# Shaping a nanobody against C2-DOMAIN ABA-RELATED 3

The nanobody in this study covers a patch of β-strands and neighbouring loops on C2-DOMAIN ABA-RELATED 3, a protein from Arabidopsis thaliana. The strands display a mixture of hydrophobic, polar and charged side chains, and the loops include segments from both ends of the chain. All structures and binding effects described here come from computational prediction, and none is an experimental result.

Target sequence: MSLMDNLLGILRVRVQRGVNLAVRDVSSSDPYVVLKLGRQKLKTKVVKQNVNPQWQEDLSFTVTDPNLPLTLIVYDHDFFSKDDKMGDAEIDLKPYIEALRMELSGLPDGTIISTIGPSRGNCLAEESYIRWINDRIVQHICLRLRNVERGEVEIELQWIDLPGSKGL

Starting nanobody: EVQLVESGGGLVQPGRSLTLSCAASGFLTDYDFLGWYRQAPGKQRELVAAILNTNPLYADSVKGRFTISRDNAKNSIYLQMNSLRPEDTALYYCARLDLSDIDKLETVWGQGTQVTVSS

Co-folded model of the target and the binder:
């Protein structure tokens, strides 16, 4: 039931950087990130020969179901063979959506709204803060990749309200 | 500054089809949230179809009858409206939101094109 009547808004994901990503080519990797939300699938550009890539790319999704996780997969691009996976992660959007629904206003810049700690049930590499920044609710997330020997990916969540939608 | 101009509205009988077009004065990109909104007399403007990247979304009332599409070469957005009903009678607006710069978010609206479905 992915209907416009359930449209909450737009999730903007800034895919900032990878940190100490796994090597899949001879001495390096050509990494890119695939994000999925429900049926929506978006990719970053490839950063060649770099295991600490600075993608700094924004990928935006429509959000109709706050319970769907955001999934992230890192790939090594190869022109001559199939792209290898370099790990994956899952992001629970519920704490961020809950913060958005608080209808906050007028907070000092940098105010911490919520903190989510690493646990066995999530992919956080460190504590994740949901903050009030420039009149927006922003979450910075450092993900420890699964199914791979090493690597972290840093992302940032932002929200865009849409005119004419039901909203949060 | 991008401008949007809608066309293709008119008076049609129930069950017939119309195609709405929206011409943009500038380039459309994959960073654009593109939508068709409608406003019936005495009602609020509602989003009925949208596309972000390659992913369309439809209001329940139009799903299966309306199709949004885009042609980047022509800087145009289309709404194919099939099986029209009297309830679809409204002023239809094309809208663009450029998501590439979150600090400059502003929805651009067309002037609207009237669709009237009447027997």

Residues are numbered sequentially along each chain, without an antibody numbering scheme. All mutations are in the binder, and each design is compared with the parent sequence, meaning the best one so far.

## Design 1

The mutations are Tyr31Thr + Thr54Asp + Leu99Val. In the starting nanobody, Tyr31 of CDR1 grazes target Glu57 and Asp58, Thr54 of CDR2 makes no lasting contact, and Leu99 of CDR3 rests against target Ile10 and Ile160.

This design ranks higher and becomes the parent sequence. Val99 keeps only the Ile160 contact, and neither Thr31 nor Asp54 engages the target. Binder Asp60 gains a backbone hydrogen bond to target Asp5, but the contacts do not show which mutation helps.

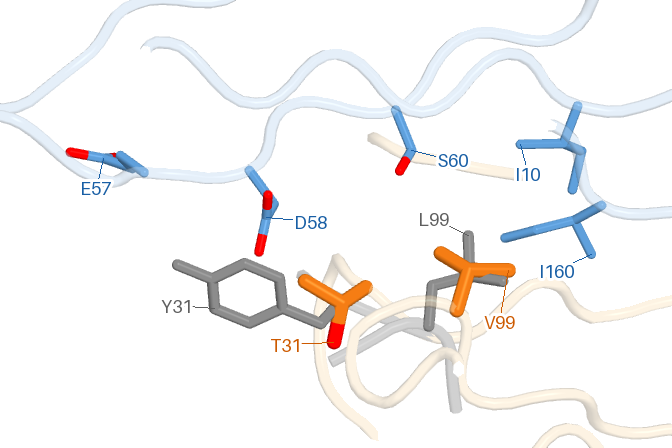
Leu99Val and Tyr31Thr, with old side chains in gray, new ones in orange, and target Ile10, Glu57, Asp58 and Ile160 in blue. Only one of the repeated predictions is pictured each time, with dashes for its possible hydrogen bonds; a bond that most other predictions lack is treated as absent in the text.

## Design 2

In Pro56Lys + Leu57His + Ser100Asn, two of the replaced residues meet the target. Leu57 lies against target Ser2, Met4, Leu7 and Thr62, while the backbone of Ser100 hydrogen-bonds to target Arg12.

Predicted binding is about the same, so the parent sequence stays. His57 hydrogen-bonds to Thr62 and keeps Leu7 but loses Ser2 and Met4. Lys56 is free, and Asn100 makes only glancing contacts. The new polar interaction may simply offset the lost ones.

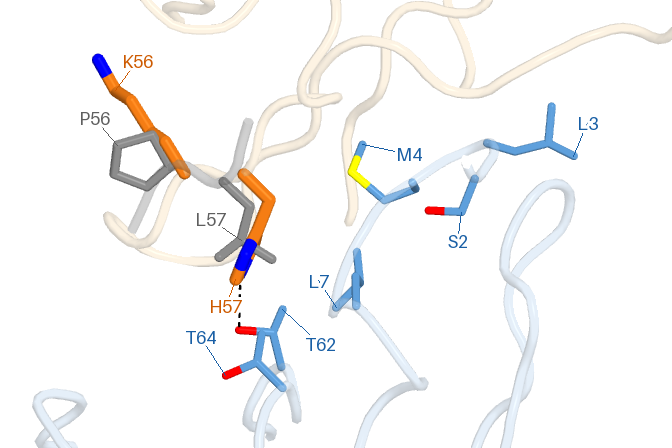
Leu57His and Pro56Lys, shown with target Ser2, Met4, Leu7 and Thr62.

## Design 3

Leu57Asn + Ile102Gln + Asp103Gln introduces three amides. Leu57 bridges the target's N-terminal segment and Thr62. Ile102 sits against target Arg12, Arg136, Gln158 and Ile160, and Asp103 brushes Arg136.

The design scores level with the parent sequence and is set aside. Asn57 hydrogen-bonds to Thr62, Gln102 bonds to target Arg12 and Asp58, and Gln103 has no stable partner. At these partly polar sites, hydrogen bonds apparently can substitute for packing.

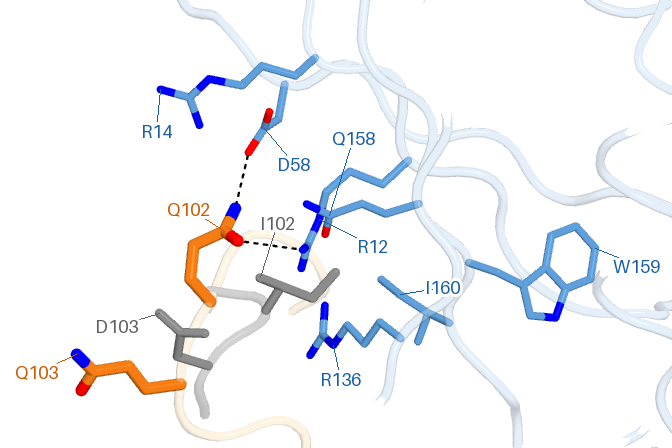
Ile102Gln and Asp103Gln, shown with target Arg12, Asp58, Arg136 and Ile160.

## Design 4

Next comes Asn53Gln + Ile102Asp + Leu105Phe. Asn53 touches target Leu42 and hydrogen-bonds to the backbone of target Ser60. Ile102 lies by target Arg12, Arg136 and Gln158, and shares target Ile160 with Leu105.

Predicted binding is far weaker, and the mutations are dropped. Gln53 preserves the old contacts, Asp102 forms a salt bridge with Arg12, and Phe105 reaches Arg136 and Ile160. However, the isoleucine's packing disappears, and binder Leu57 loses target Leu7 and Thr62. The salt bridge may not repay these losses and the cost of stripping water from a carboxylate.

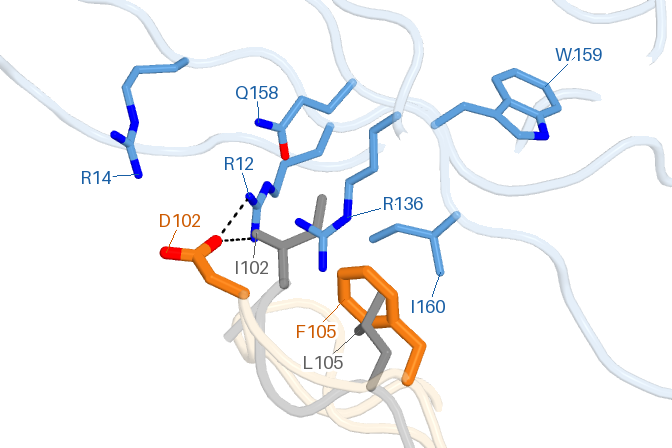
Ile102Asp and Leu105Phe, shown with target Arg12, Arg136, Gln158 and Ile160.

## Design 5

Pro56Lys + Leu57His + Asp98Arg + Ser100Asn repeats design 2 with an added charge reversal. Pro56 and Asp98 have no stable target partners, Leu57 contacts target Ser2, Met4, Leu7 and Thr62, and the Ser100 backbone bonds to target Arg12.

The combination scores above the parent sequence and replaces it. His57 hydrogen-bonds to Thr62 while retaining Met4 and Leu7, and binder Asp103 gains a salt bridge with Arg12. Comparison with design 2 credits Asp98Arg in this background. Like Lys56 and Asn100, Arg98 makes no lasting contact, so it probably acts through loop conformation or overall charge.

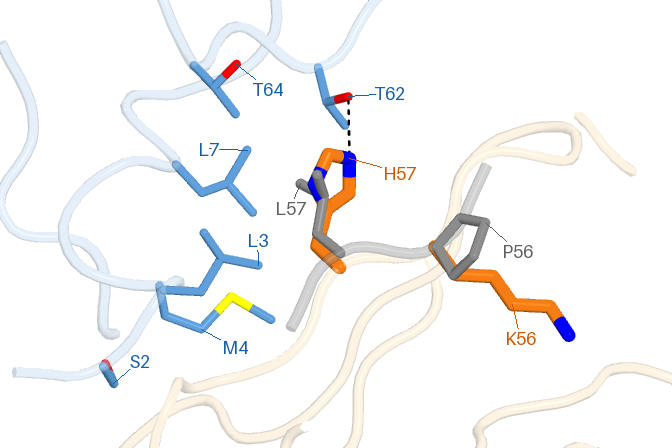
Leu57His and Pro56Lys, shown with target Met4, Leu7 and Thr62.

## Design 6

Leu28Ile + Leu97Ile + Glu106Lys alters residues with little direct contact. Leu97 skims target Asp161, Leu162 and Pro163, while Leu28 and Glu106 do not engage the target.

This design ranks slightly higher and becomes the parent sequence. Ile97 still only skims the surface, and Ile28 and Lys106 remain free. Binder Asn100 now hydrogen-bonds to target Ser60 and the backbone of target Asp58, while binder Asp103 loses its salt bridges. A small adjustment of CDR3 may explain the gain.

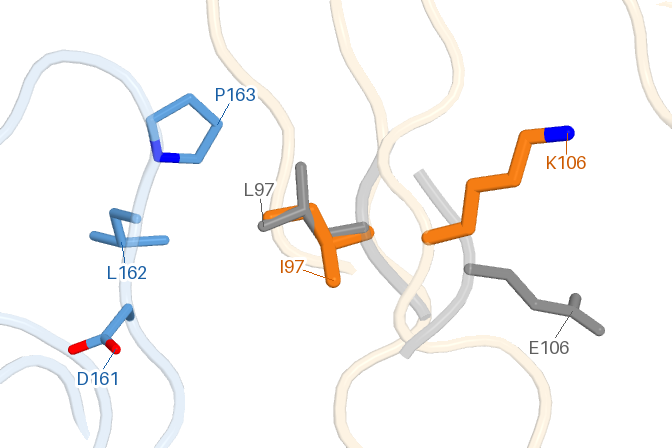
Leu97Ile and Glu106Lys, shown with target Asp161, Leu162 and Pro163.

## Design 7

His57Leu + Arg98Asp + Asn100Ser restores three starting residues. In the parent sequence, His57 hydrogen-bonds to target Thr62 and Asn100 to target Asp58 and Ser60, while Arg98 has no target partner.

The reversal is predicted to weaken binding and is not kept. Leu57 covers target Ser2, Met4, Leu7 and Thr62, the Ser100 backbone bonds to target Arg12, and Asp98 is free. Losing the side-chain hydrogen bonds together with the positive charge plausibly accounts for the decline.

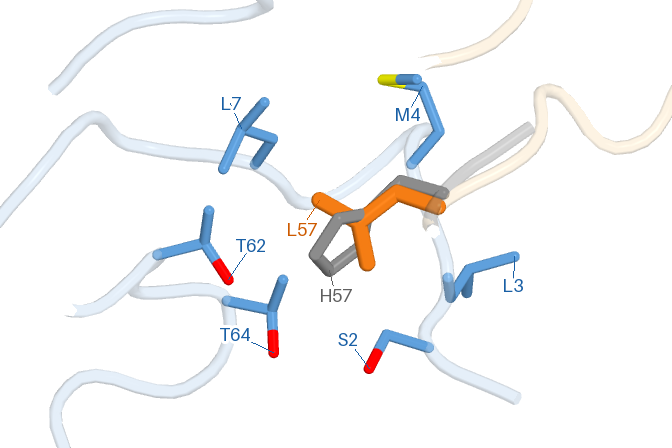
His57Leu, shown with target Ser2, Met4, Leu7 and Thr62.

## Design 8

Here the mutations are Phe33Trp + Tyr58Phe + Ala59Ile. Phe33 of CDR1 rests on target Ile10 and Leu162. Tyr58 lightly touches target Met4, and Ala59 grazes target Leu3 and Met4.

The design scores below the parent sequence, which is retained. Trp33 adds contacts with target Leu7 and Thr62, Ile59 meets target Ser2 and Met4, and Phe58 changes little. Binder His57 loses Leu7, and binder Thr107 loses target Pro163. The larger side chains may gain their contacts by displacing others.

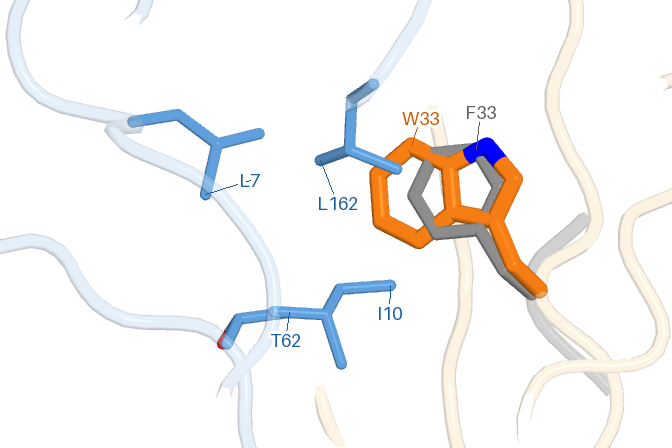
Phe33Trp, shown with target Leu7, Ile10, Thr62 and Leu162.

## Design 9

Arg98Asp + Val99Leu + Asn100Ser changes consecutive CDR3 residues. Arg98 is free, Val99 touches target Ile160, and Asn100 bonds to target Asp58 and Ser60.

The ranking is essentially unchanged, and the parent sequence stands. Leu99 reaches target Ile10 as well as Ile160, and the Ser100 backbone bonds to target Arg12. Unlike design 7, this one has His57 and the longer Leu99, either of which could cushion the two shared mutations.

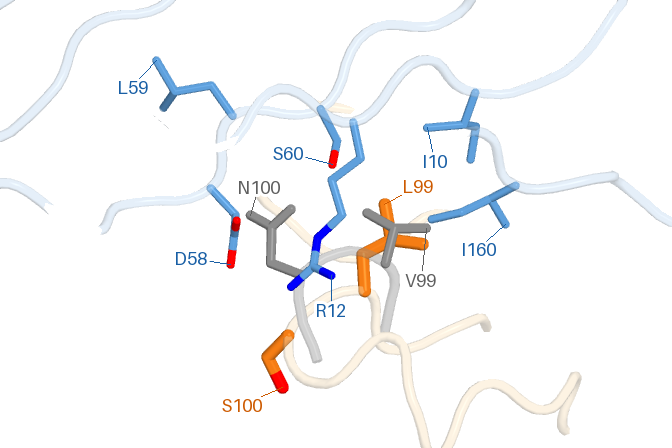
Val99Leu and Asn100Ser, shown with target Ile10, Arg12, Asp58, Ser60 and Ile160.

## Design 10

His57Gln + Val99Leu + Asn100Ser replaces the histidine that contacts target Met4, Leu7 and Thr62, the valine on target Ile160, and the asparagine bonded to target Asp58 and Ser60.

Predicted binding is similar, so nothing is carried forward. Gln57 touches only target Leu3, Leu99 adds target Ile10, and Ser100 grazes target Arg12. New framework contacts with the target's N-terminal segment may help compensate for the missing hydrogen bonds.

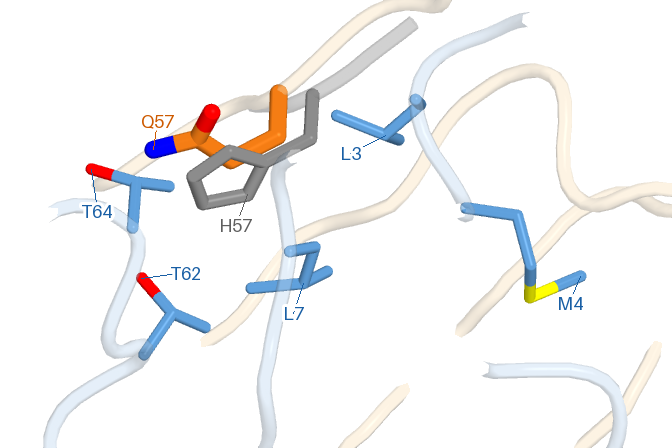
His57Gln, shown with target Leu3, Met4, Leu7 and Thr62.

## Design 11

The next set is Leu52Met + Ala59Ile + Asp101His. Leu52 lies across target strand residues Ile10, Ser60 and Thr62. Ala59 has faint contact with target Leu3 and Met4, as does Asp101 with target Arg12.

The design ranks alongside the parent sequence and is not adopted. Met52 keeps the leucine's contacts and adds target Phe61, Ile59 settles against the target's N-terminal segment, and His101 remains marginal. Flexible, nonpolar methionine seems to do the same job as leucine.

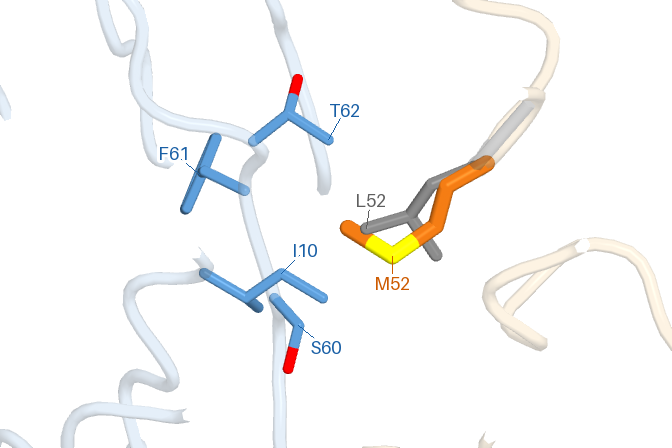
Leu52Met, shown with target Ile10, Ser60, Phe61 and Thr62.

## Design 12

In Thr31Ser + His57Gln + Asn100Ser, the threonine has no target partner, whereas His57 hydrogen-bonds to target Thr62 and Asn100 to target Asp58 and Ser60.

Predicted binding holds steady, and the parent sequence remains. Ser31 is free, Gln57 touches target Met4, and the Ser100 backbone bonds to target Arg12. As in design 10, binder Glu46 gains a hydrogen bond to target Ser2, suggesting that the target's N-terminal segment offers alternative contacts.

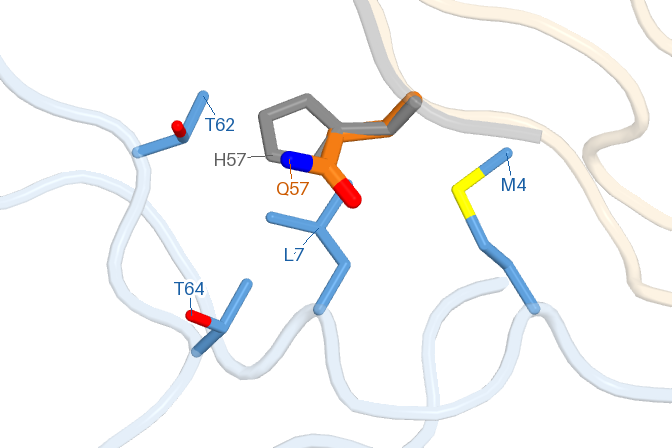
His57Gln, shown with target Met4, Leu7, Thr62 and Thr64.

## Design 13

His57Gln + Val99Leu + Thr107Val spans the site. His57 contacts target Met4, Leu7 and Thr62, Val99 meets target Ile160, and Thr107 rests on target Pro163.

The design ranks slightly lower and is dropped. Gln57 keeps only Met4, Leu99 broadens its contacts, and Val107 stays on Pro163. Binder Phe33 loses target Ile10, and binder Asn100 loses target Asp58. These indirect losses may explain the small decline, though no single mutation can be blamed.

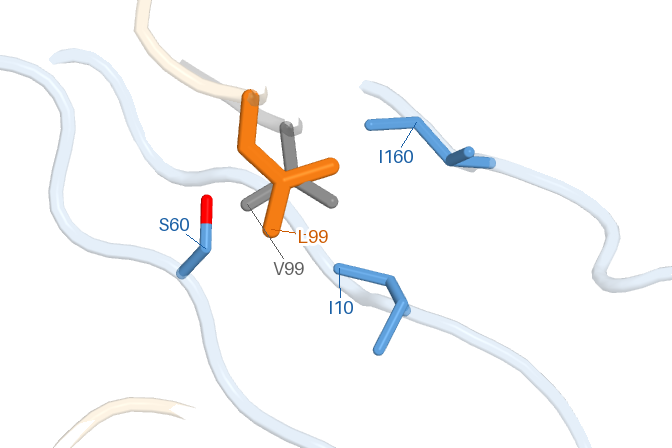
Val99Leu, shown with target Ile10, Ser60 and Ile160.

## Design 14

Val99Asp + Ile102Tyr + Leu105Asp replaces three aliphatic CDR3 residues. Val99 and Leu105 both lie against target Ile160, and Ile102 leans on target Arg12 and Arg136.

Predicted binding is weaker, so the parent sequence is kept. Asp99 stays by Ile160 and forms a salt bridge with Arg136, but Tyr102 and Asp105 have no stable contacts, and binder Asn100 loses target Asp58. The new charge pair probably cannot replace the lost nonpolar packing.

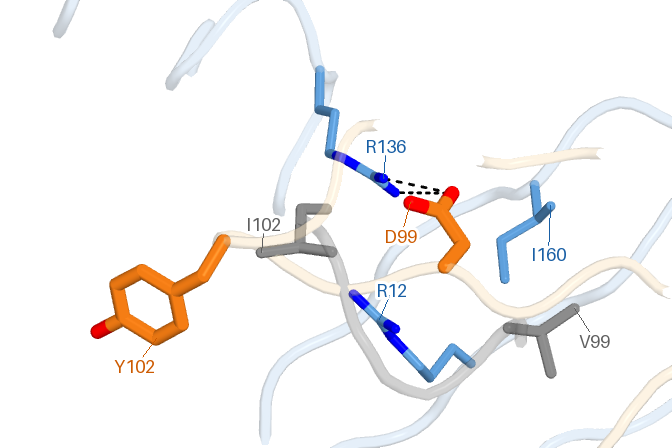
Val99Asp and Ile102Tyr, with the old binder overlaid on the new pose beside target Arg12, Arg136 and Ile160.

## Design 15

Arg98Asp + Asn100Ser + Lys104Asn + Lys106Glu makes CDR3 considerably more negative. Of the replaced residues, only Asn100 engages the target, at Asp58 and Ser60.

This design scores about even with the parent sequence and is set aside. The Ser100 backbone bonds to target Arg12, and the other new residues remain free. Positive charge on this loop therefore does not appear to be a general requirement.

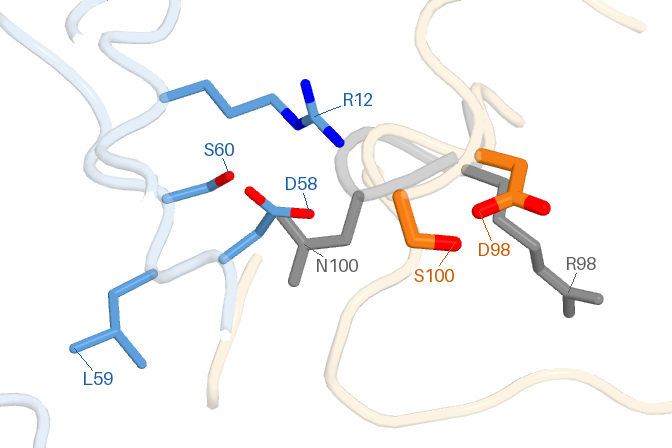
Asn100Ser and Arg98Asp, shown with target Arg12, Asp58 and Ser60.

## Design 16

Leu52Tyr + Asn55Gln + Val99Glu + Leu105Arg alters two loops. Leu52 covers target Ile10, Ser60 and Thr62, Asn55 touches target Gln40 and bonds to Thr62, and Val99 and Leu105 share target Ile160.

The design ranks far lower and is discarded. Tyr52 keeps the old contacts, but Gln55 loses the hydrogen bond and the nanobody shifts on the target. Glu99 and Arg105 both leave Ile160, the arginine pairing with target Asp161 instead. Losing this hydrophobic contact is a likely contributor.

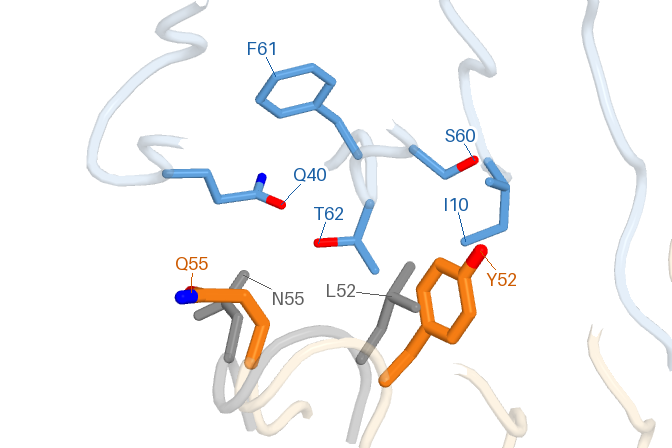
Leu52Tyr and Asn55Gln, shown with target Ile10, Gln40, Ser60 and Thr62.

## Design 17

The mutations are Ala50Thr + Val99Tyr + Ile102Glu + Leu105His. Ala50 grazes target Leu7, Ile102 meets target Arg12 and Arg136, and Val99 and Leu105 rest on target Ile160.

Together they are predicted to weaken binding greatly, and none is kept. Thr50 meets target Met4, and Tyr99 and His105 still touch Ile160. Glu102 finds no partner, however, and binder Asn100 loses its hydrogen bonds. The rings and added charge may prevent CDR3 from seating as before.

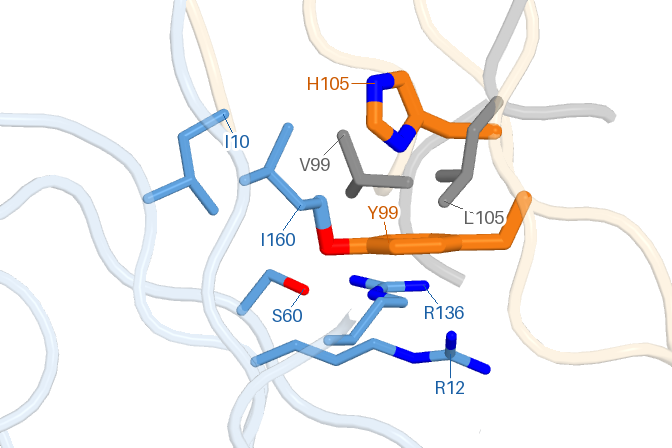
Val99Tyr and Leu105His, with the old binder overlaid on the new pose beside target Ile10, Arg12 and Ile160.

## Design 18

Asn55Asp + His57Leu + Asn100Ser replaces three hydrogen-bonding residues. Asn55 and His57 both bond to target Thr62, and Asn100 to target Asp58 and Ser60.

Predicted binding is comparable, leaving the parent sequence in place. Asp55 forms a salt bridge with target Arg39, Leu57 covers target Leu3, Met4, Leu7 and Thr62, and the Ser100 backbone bonds to target Arg12. Either the salt bridge or the retained binder Arg98 could explain why this fares better than design 7.

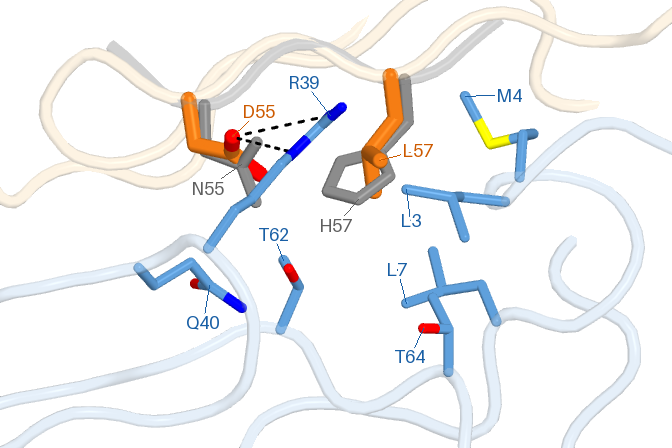
His57Leu and Asn55Asp, shown with target Met4, Leu7, Arg39, Gln40 and Thr62.

## What the target wants from a binder

Design 6 is the best overall. It carries the mutations of designs 1, 5 and 6, ranks far higher than the starting nanobody, and has a confidently predicted interface.

Its sequence is: EVQLVESGGGLVQPGRSLTLSCAASGFITDTDFLGWYRQAPGKQRELVAAILNDNKHYADSVKGRFTISRDNAKNSIYLQMNSLRPEDTALYYCARIRVNDIDKLKTVWGQGTQVTVSS

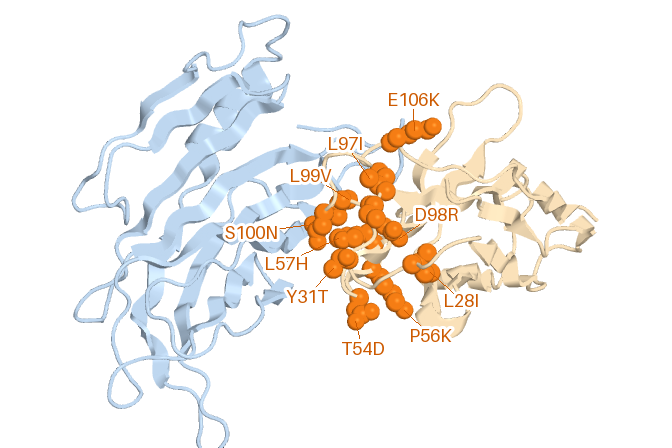
The whole final complex, with the target in pale blue, the binder in pale orange, and side chains that differ from the start as orange spheres.

The predictions favor aliphatic side chains in CDR3: valine or leucine at 99 and leucine at 105 against target Ile160, with isoleucine at 102 along target Arg12 and Arg136. Glutamine also appears tolerable at 102. Every design that puts charged or aromatic residues at these positions ranks lower, even when a salt bridge forms, although none of those mutations is tested alone.

Further packing comes from binder Phe33 on target Ile10 and Leu162, and from leucine or methionine at 52 across the strands. In the binder's framework, Leu47 meets target Met4, while Tyr37 and Trp109 join Thr107 of CDR3 around target Pro163. Extra bulk brings no clear predicted benefit, and the design with tryptophan at 33 ranks lower.

Around these contacts, the favored design uses polar side chains: Asn53 bonding to the backbone of target Ser60, Asn55 and His57 to target Thr62, and Asn100 to target Asp58 and Ser60. Binder positions 55, 57 and 100 accept substitutes, and Arg98 seems to help only in some backgrounds, but reverting 57, 98 and 100 together is predicted to weaken binding. Above all, the predictions favor keeping the hydrophobic contacts of CDR3 over exchanging them for charge pairs.